Engineer: The target is a DUF47 family protein from Actinomycetota.

Target sequence: MGIRDFIHFLEEHQDRLKRSQSLSDEEREETLREAETMVGMADAAIRELESVIVNRRLNLPEEHAVRFAQDVFLYLREEEEKIKEALREPAPRDAAEGPL

Starting binder sequence: SPRARKLFKRALEFFAFLRSIEDPNRLRAAYLIALIILKNFREGNADSEEIKEAFYDAADKYDEAETPEELEEVVEELEERVEEILAEAQ

In silico complex, binder last:
């Protein structure tokens, strides 16, 4: 069941952002490393998919599917960057406007 | 990192699912449903349990649909339901 699994996957990412606001110091450091890994993997996947588009003769449905895959990895990248930003801000609401 | 690789692998599994769809009408519908879902997660609308219920109902209706018309209805009904829920939340 692919669509249900896709919803579950996106929910899991949503939960990561929420949980990143209340981590222990140990969890914080591990979560930052995971986020950096996810960003790197997403960037690599986006580059590989762009290479597919450039180097292969895709029909319209195939190109749409590859572009959608890139969009999902971009979303993952964006969410993991939000996690990294939240972990730099000890009080996310209070810290959003005022650097220390 | 095992967790990061697990999450990445789940994204790859969804793309494998899309690639497995031979019928152009089923592929288009799955693609459009996934786009609607992704858009609403991006926009912060998926915090709503009603929105998530709409997503899961669409996934089930997609699996049950057999004709191009039924597939189009699943997409249209999902769009309308999400729009109604968001309008009511204002």

Analyst: All structures and changes in binding described here are computed predictions, not measurements.

Engineer: The binder's Arg42, in helix 2, forms salt bridges with the target's Asp71 and Glu78, hydrogen-bonds to the Asp71 backbone and lies against Tyr75. Would one expect Arg42Lys to bind less well than the starting design?

Analyst: No, comparable binding is expected. Lysine keeps only the Tyr75 contact, so those polar links seem to add little. The starting design remains the running best.

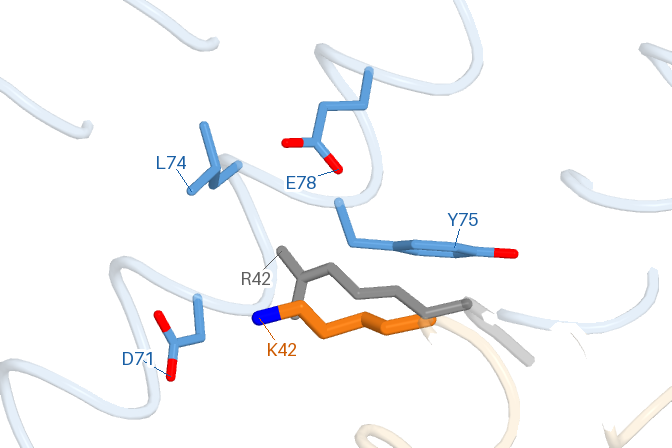
Arg42Lys beside the target's Asp71, Tyr75 and Glu78, with the old side chain gray, the new one orange and target residues blue. These views use one predicted model apiece and draw its polar contacts as dashes; the text follows the consensus of the predictions, so the two can differ.

Engineer: Asp60, in the binder's helix 3, makes a salt bridge with the target's Arg4. Does Asp60Pro hurt binding?

Analyst: No, predicted binding is essentially unchanged, and the change is not kept. Proline only grazes Arg4. The bridge may be worth little because water competes for both charges.

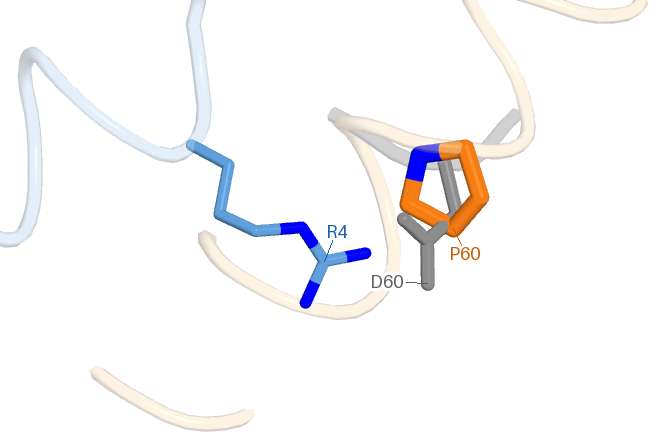
Asp60Pro beside the target's Arg4.

Engineer: The binder's Arg3, at the start of helix 1, pairs with the target's Glu30 and Glu34. How would you rate Arg3Leu?

Analyst: Beneficial, by the prediction, and this mutant becomes the running best. Leucine rests against the target's Arg16 and Glu34, and the binder's Ser1 reaches the target's Thr37. Nonpolar contact with the stems of those charged side chains may serve better than salt bridges here.

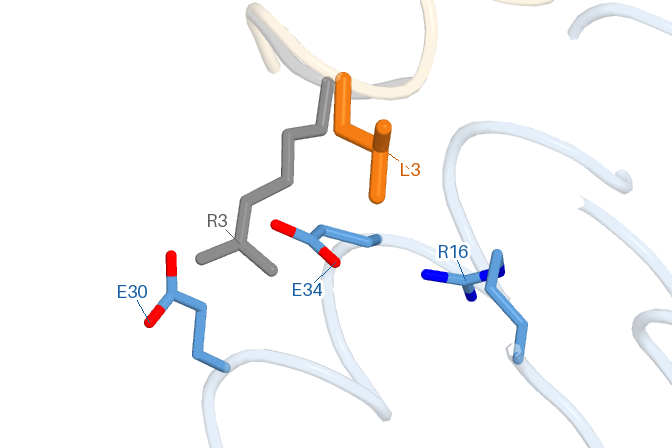
Arg3Leu with the target's Arg16, Glu30 and Glu34.

Engineer: Tyr56, in the binder's helix 3, lies across the target's Arg4, Ile7 and Glu11, and hydrogen-bonds to Glu11. Is Tyr56Gln bad news for binding?

Analyst: Yes, the prediction is bad news, so tyrosine stays. Glutamine touches only Ile7, and the binder's Lys52 loses its salt bridge to the target's Glu11. The smaller side chain probably covers too little of this surface.

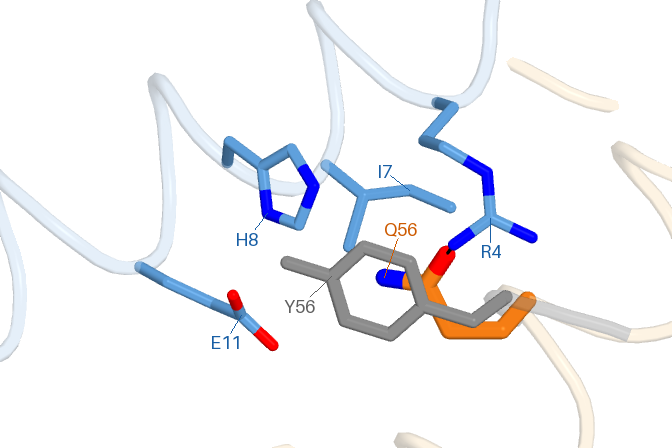
Tyr56Gln with the target's Arg4, Ile7, His8 and Glu11.

Engineer: The binder's Phe8, in helix 1, sits among the target's Met41, Ala42, Ala45 and Phe73. Would Phe8Ala help or hurt the interaction?

Analyst: It is predicted to hurt, and is dropped. Alanine scarcely reaches Met41 and Phe73, and the binder's Phe15 also loses the target's Phe73. Removing the ring likely leaves a hydrophobic hollow unfilled.

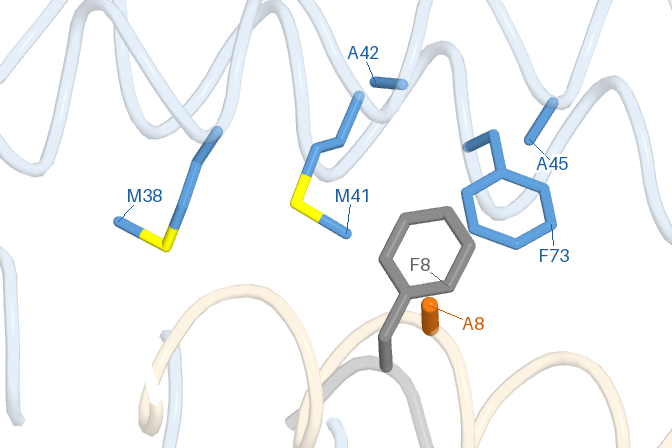
Phe8Ala with the target's Met41, Ala42, Ala45 and Phe73.

Engineer: A turn further along, the binder's Ala11 touches the target's Phe9 and Phe73. Does Ala11Val enhance binding?

Analyst: No, modelled binding is about the same, so alanine stays. Valine adds the target's Val72, while the binder's Phe15 shifts from the target's Phe68, Val72 and Phe73 toward Ala65 and Val66. The gains and losses may cancel.

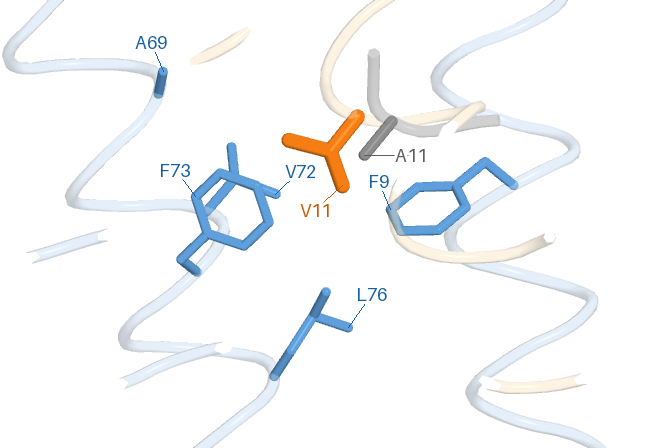
Ala11Val with the target's Phe9, Val72 and Phe73.

Engineer: The binder's Leu7, in helix 1, meets the target's Phe9, His13 and Met38, while its Tyr56 spans the target's Arg4, Ile7 and Glu11. Would one expect Leu7Tyr/Tyr56Arg to bind less well than the running best?

Analyst: No, similar binding is expected, and neither change is kept. Tyr7 adds the target's Arg16. Arg56 takes over the Glu11 salt bridge from the binder's Lys52 and lies against the target's Arg4, despite their like charges. This mutant alone cannot show whether the changes offset each other.

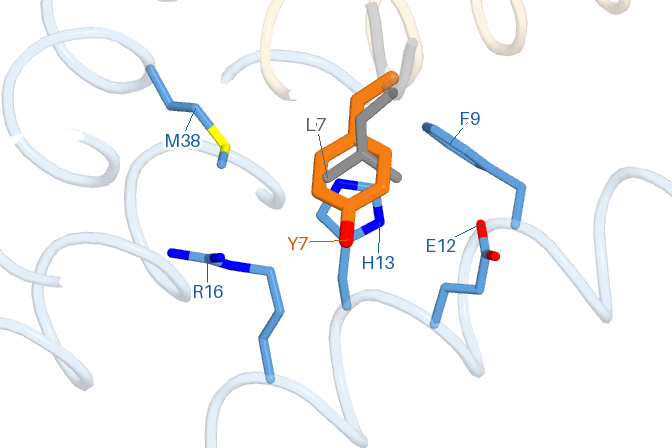
Leu7Tyr with the target's Phe9, His13, Arg16 and Met38.

Engineer: Does Leu7Tyr on its own, at that same patch of the target's Phe9, His13 and Met38, hurt binding?

Analyst: No, computed binding hardly moves, so leucine stays. Tyrosine again adds the target's Arg16, to no evident benefit. That suggests Tyr56Arg was roughly neutral too, perhaps because arginine has the reach that glutamine lacks.

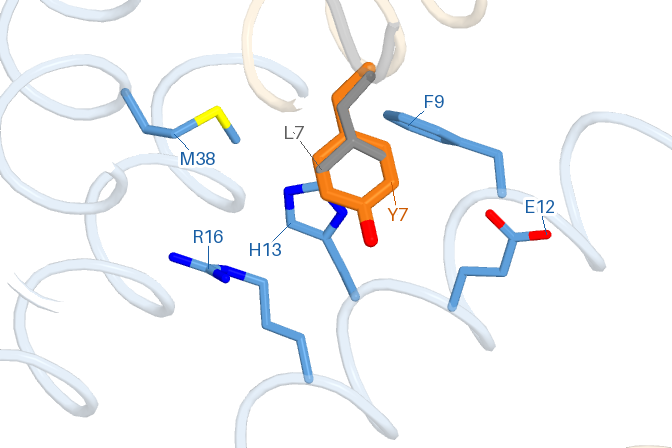
Leu7Tyr alone, with the target's Phe9, His13, Arg16 and Met38.

Engineer: In the running best, the binder's Arg42 contacts the target's Asp71 backbone, Tyr75 and Glu78. Its Ala59, in helix 3, touches the target's Ile3 and Arg4. How would you rate Arg42Lys/Ala59Val?

Analyst: Most likely neutral, going by the prediction, so it is set aside. Lysine again holds only Tyr75, and valine has the same neighbors as alanine. With Arg42Lys neutral earlier, the extra bulk at 59 seems merely tolerated.

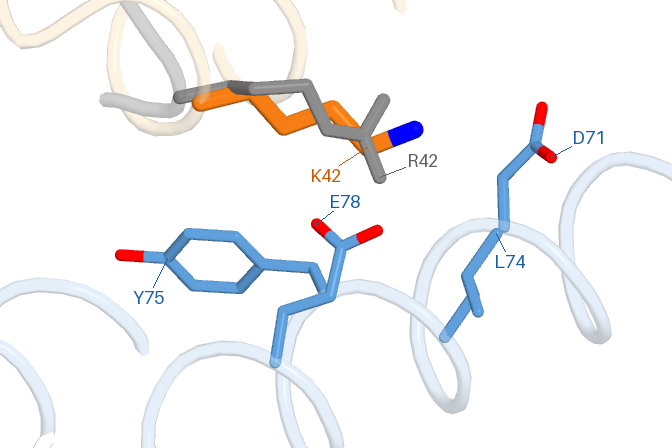
Arg42Lys with the target's Asp71, Tyr75 and Glu78.

Engineer: Back at the binder's Ala11, against the target's Phe9 and Phe73, is Ala11Lys bad news?

Analyst: Yes, predicted binding is far weaker, and the change is rejected. Lysine keeps both rings and reaches the target's Leu76, but gains no acidic partner. Since valine was tolerated, the likely trouble is a long, charged side chain in hydrophobic surroundings.

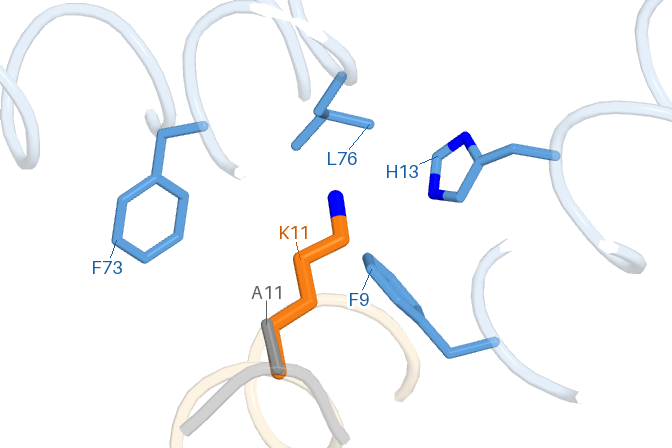
Ala11Lys with the target's Phe9, Phe73 and Leu76.

Engineer: The binder's Leu38, in helix 2, contacts the target's Leu10, Asp71, Val72 and Tyr75. Would Leu38Ile help or hurt?

Analyst: Hurt, according to the prediction, so it is not kept. Isoleucine picks up the target's Phe6 but loses Asp71, although the binder's Arg42 regains a salt bridge there. Branching next to the backbone may fill this site less well.

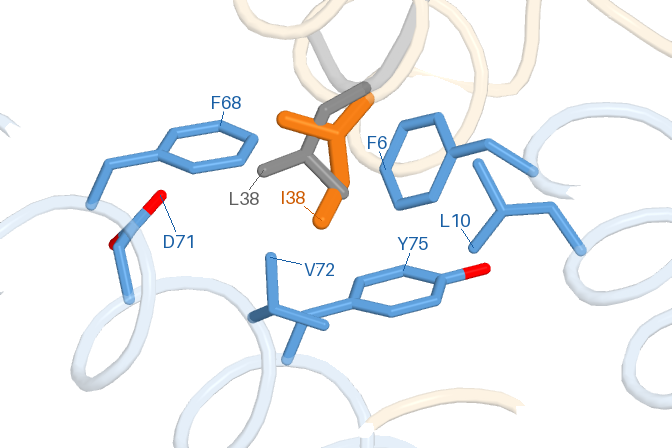
Leu38Ile with the target's Phe6, Leu10, Asp71, Val72 and Tyr75.

Engineer: Phe14, in the binder's helix 1, lies against the target's Gly2, Phe6 and Phe68. Does Phe14Leu enhance binding?

Analyst: No, it greatly reduces predicted binding, and phenylalanine stays. Leucine touches only the target's Met1 and Phe6, and the binder's Phe15 loses the target's Phe68 and Val72. The broad ring probably supports an aromatic cluster that leucine cannot.

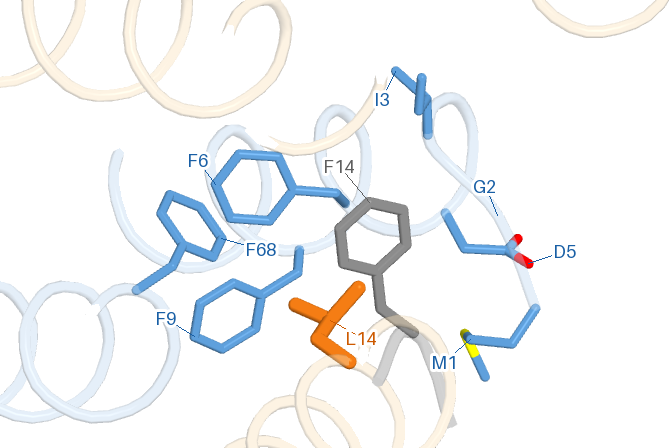
Phe14Leu with the target's Met1, Gly2, Phe6 and Phe68.

Engineer: The binder's Phe8 still sits among the target's Met41, Ala42, Ala45 and Phe73. Would one expect Phe8Leu to bind less well than the running best?

Analyst: Yes, weaker binding is expected, so it is dropped. Leucine retains Met41 and Phe73 but misses both alanines. Taken with Phe8Ala, this suggests that the hollow needs the ring's size as well as its hydrophobicity.

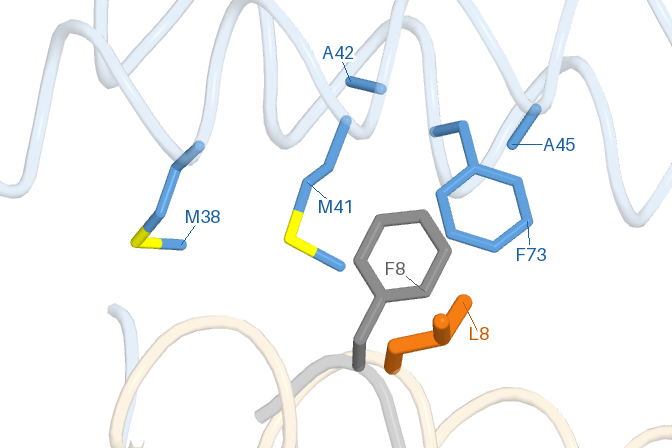
Phe8Leu with the target's Met41, Ala42, Ala45 and Phe73.

Engineer: The binder's Arg10, in helix 1, touches the target's Phe9 and forms a salt bridge with Glu12. Its Ile37, in helix 2, meets the target's Phe6 and Ile7. Does Arg10Ala/Ile37Gln hurt binding?

Analyst: Yes, it is predicted to hurt badly, and both changes are discarded. The complex cannot be modelled reliably, so there are no new contacts to read. Removing the arginine or putting a polar amide against a hydrophobic patch could be responsible, as could both.

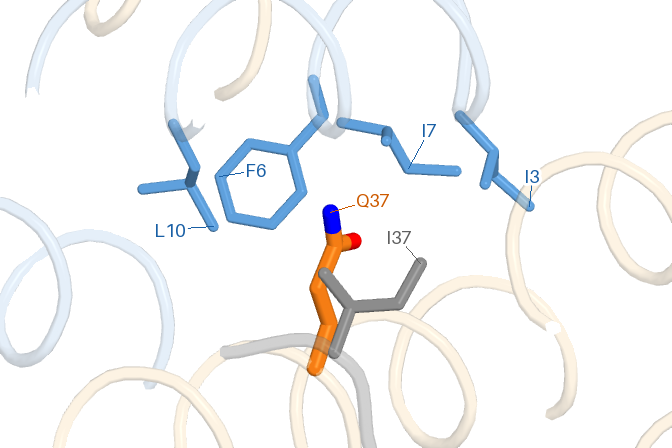
Ile37Gln with the target's Ile3, Phe6, Ile7 and Leu10.

Engineer: The binder's Phe17, in helix 1, covers the target's Gly2, and its Lys52, in helix 3, pairs with the target's Glu11. How would you rate Phe17Asp/Lys52Tyr?

Analyst: Very harmful in the prediction, so neither is carried forward. Asp17 hydrogen-bonds to the target's Met1 backbone, while Tyr52 touches Glu11 and hydrogen-bonds to Gln14. The binder's Asp47 loses its links to the target's Gln14 and Lys18. Lost nonpolar cover and disrupted charge pairing are both plausible causes, and the pair does not separate them.

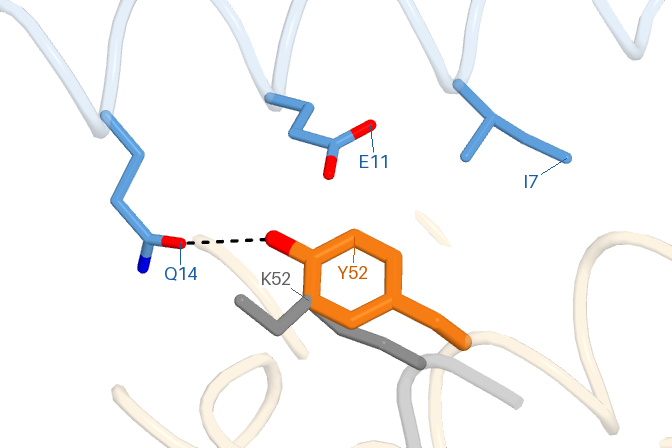
Lys52Tyr with the target's Ile7, Glu11 and Gln14.

Engineer: Returning to the binder's Leu38, among the target's Leu10, Asp71, Val72 and Tyr75, is Leu38Tyr bad news?

Analyst: No, the prediction is good news, and this becomes the running best, with Arg3Leu retained. Tyrosine keeps those neighbors, adds the target's Phe6 and Phe68, and hydrogen-bonds to Asp71. Isoleucine also reached Phe6, so the gain more likely comes from a ring spanning the whole site with a hydroxyl at its polar edge.

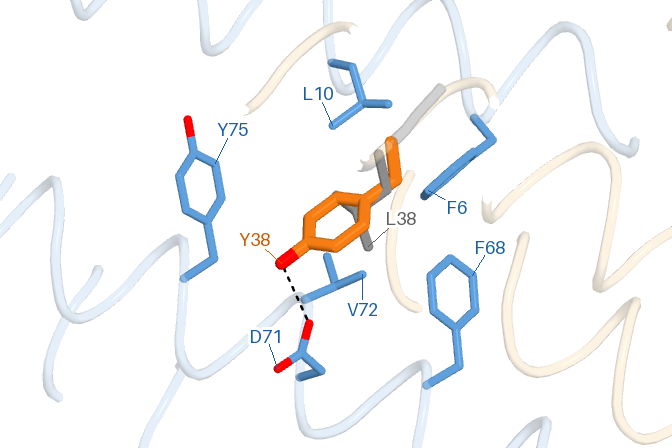
Leu38Tyr with the target's Phe6, Leu10, Phe68, Asp71, Val72 and Tyr75.

Engineer: In the binder's helix 2, Tyr31 touches the target's His64 and Phe68, and Leu35 also touches that Phe68. Would Tyr31Thr/Leu35Glu help or hurt?

Analyst: It is predicted to help, and the pair joins the running best. Thr31 keeps both neighbors and adds the target's Ala65. Glu35 still lies against Phe68 and hydrogen-bonds to the target's His64, which the binder's Leu32 now touches too. A smaller residue may let the helix settle closer while glutamate engages the histidine, but neither change can be credited alone.

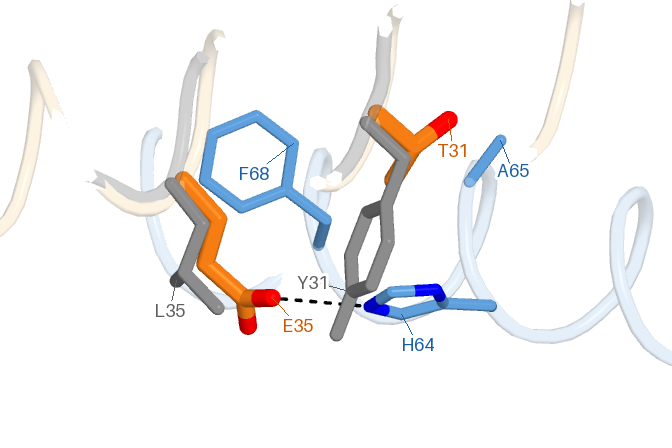
Tyr31Thr/Leu35Glu with the target's His64, Ala65 and Phe68.

Engineer: The binder's Leu7 meets the target's Phe9, His13 and Met38, and its new Thr31 meets the target's His64, Ala65 and Phe68. Does Leu7Trp/Thr31Leu enhance binding?

Analyst: No, it reduces predicted binding, so the running best stands. Trp7 gives up the target's Phe9, reaches Arg16 and hydrogen-bonds to Glu12. Leu31 keeps threonine's neighbors, but the binder's Leu27 and Leu32 lose the target's Glu62 and His64, respectively. Extra bulk at either position could be disturbing the fit.

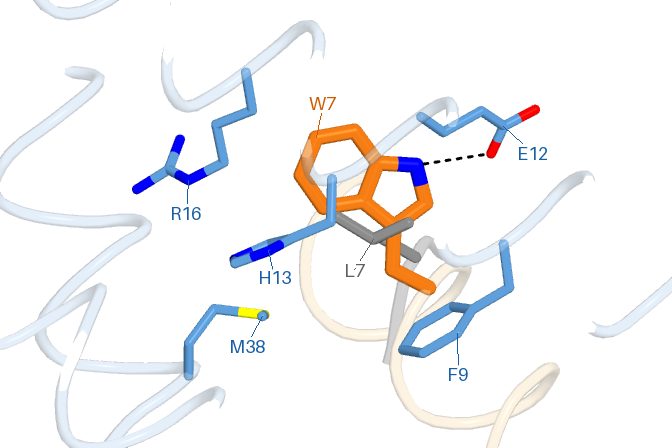
Leu7Trp with the target's Phe9, Glu12, His13, Arg16 and Met38.

Engineer: The binder's Tyr56 now lies along the target's Arg4, Ile7 and His8, hydrogen-bonding to His8 and Glu11. Would one expect Tyr56Trp to bind less well than the running best?

Analyst: No, comparable binding is expected, so tyrosine stays. Tryptophan covers Arg4, Ile7 and His8 without those hydrogen bonds. Alongside the glutamine and arginine results, that suggests size and reach matter more here than the hydroxyl.

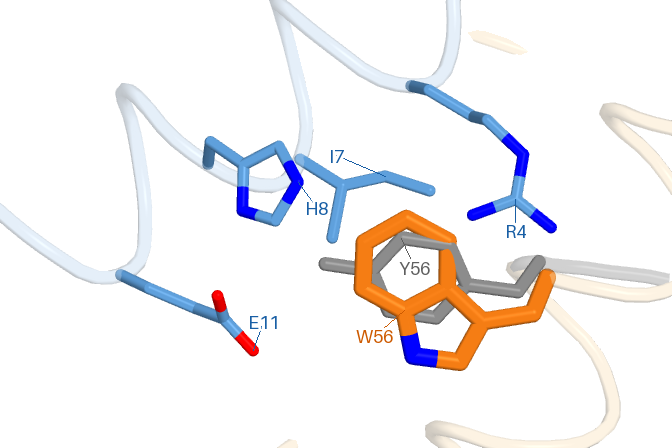
Tyr56Trp with the target's Arg4, Ile7, His8 and Glu11.

Engineer: Which design is the best overall?

Analyst: The one carrying Arg3Leu/Tyr31Thr/Leu35Glu/Leu38Tyr. It is predicted to bind far better than the starting design, and its interface is modelled with confidence.

Final binder sequence: SPLARKLFKRALEFFAFLRSIEDPNRLRAATLIAEIIYKNFREGNADSEEIKEAFYDAADKYDEAETPEELEEVVEELEERVEEILAEAQ

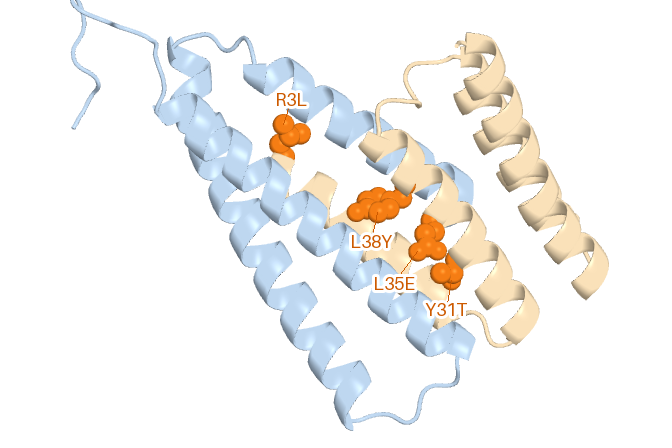
The whole final complex, with the target pale blue, the binder pale orange and side chains that differ from the start as orange spheres.

Engineer: What does this target want from a binder?

Analyst: The predictions favor large rings on its hydrophobic surface. The binder's Phe8 fills the hollow by the target's Met41, Ala45 and Phe73, and its Phe14 lies against the target's Phe6. Its Tyr38 spans the target's Phe6, Leu10, Phe68, Val72 and Tyr75 while hydrogen-bonding to Asp71. Aliphatic side chains fare worse at all three positions. Binder position 11 suits a small nonpolar residue, and position 56 a long or broad one that reaches the target's Arg4.

Toward the edges, the predictions favor leucine at binder position 3, and Thr31 together with Glu35 near the target's His64. The salt bridges from binder positions 3, 42 and 60 appear dispensable, but that may not extend to all charge pairs. The binder's Arg10, Ile37, Phe17 and Lys52 were changed only in pairs that fared very badly, so they are safest left alone.

The predictions argue against shrinking the anchoring rings, putting lysine at binder position 11 or glutamine at 56, and enlarging positions 7 and 31 together.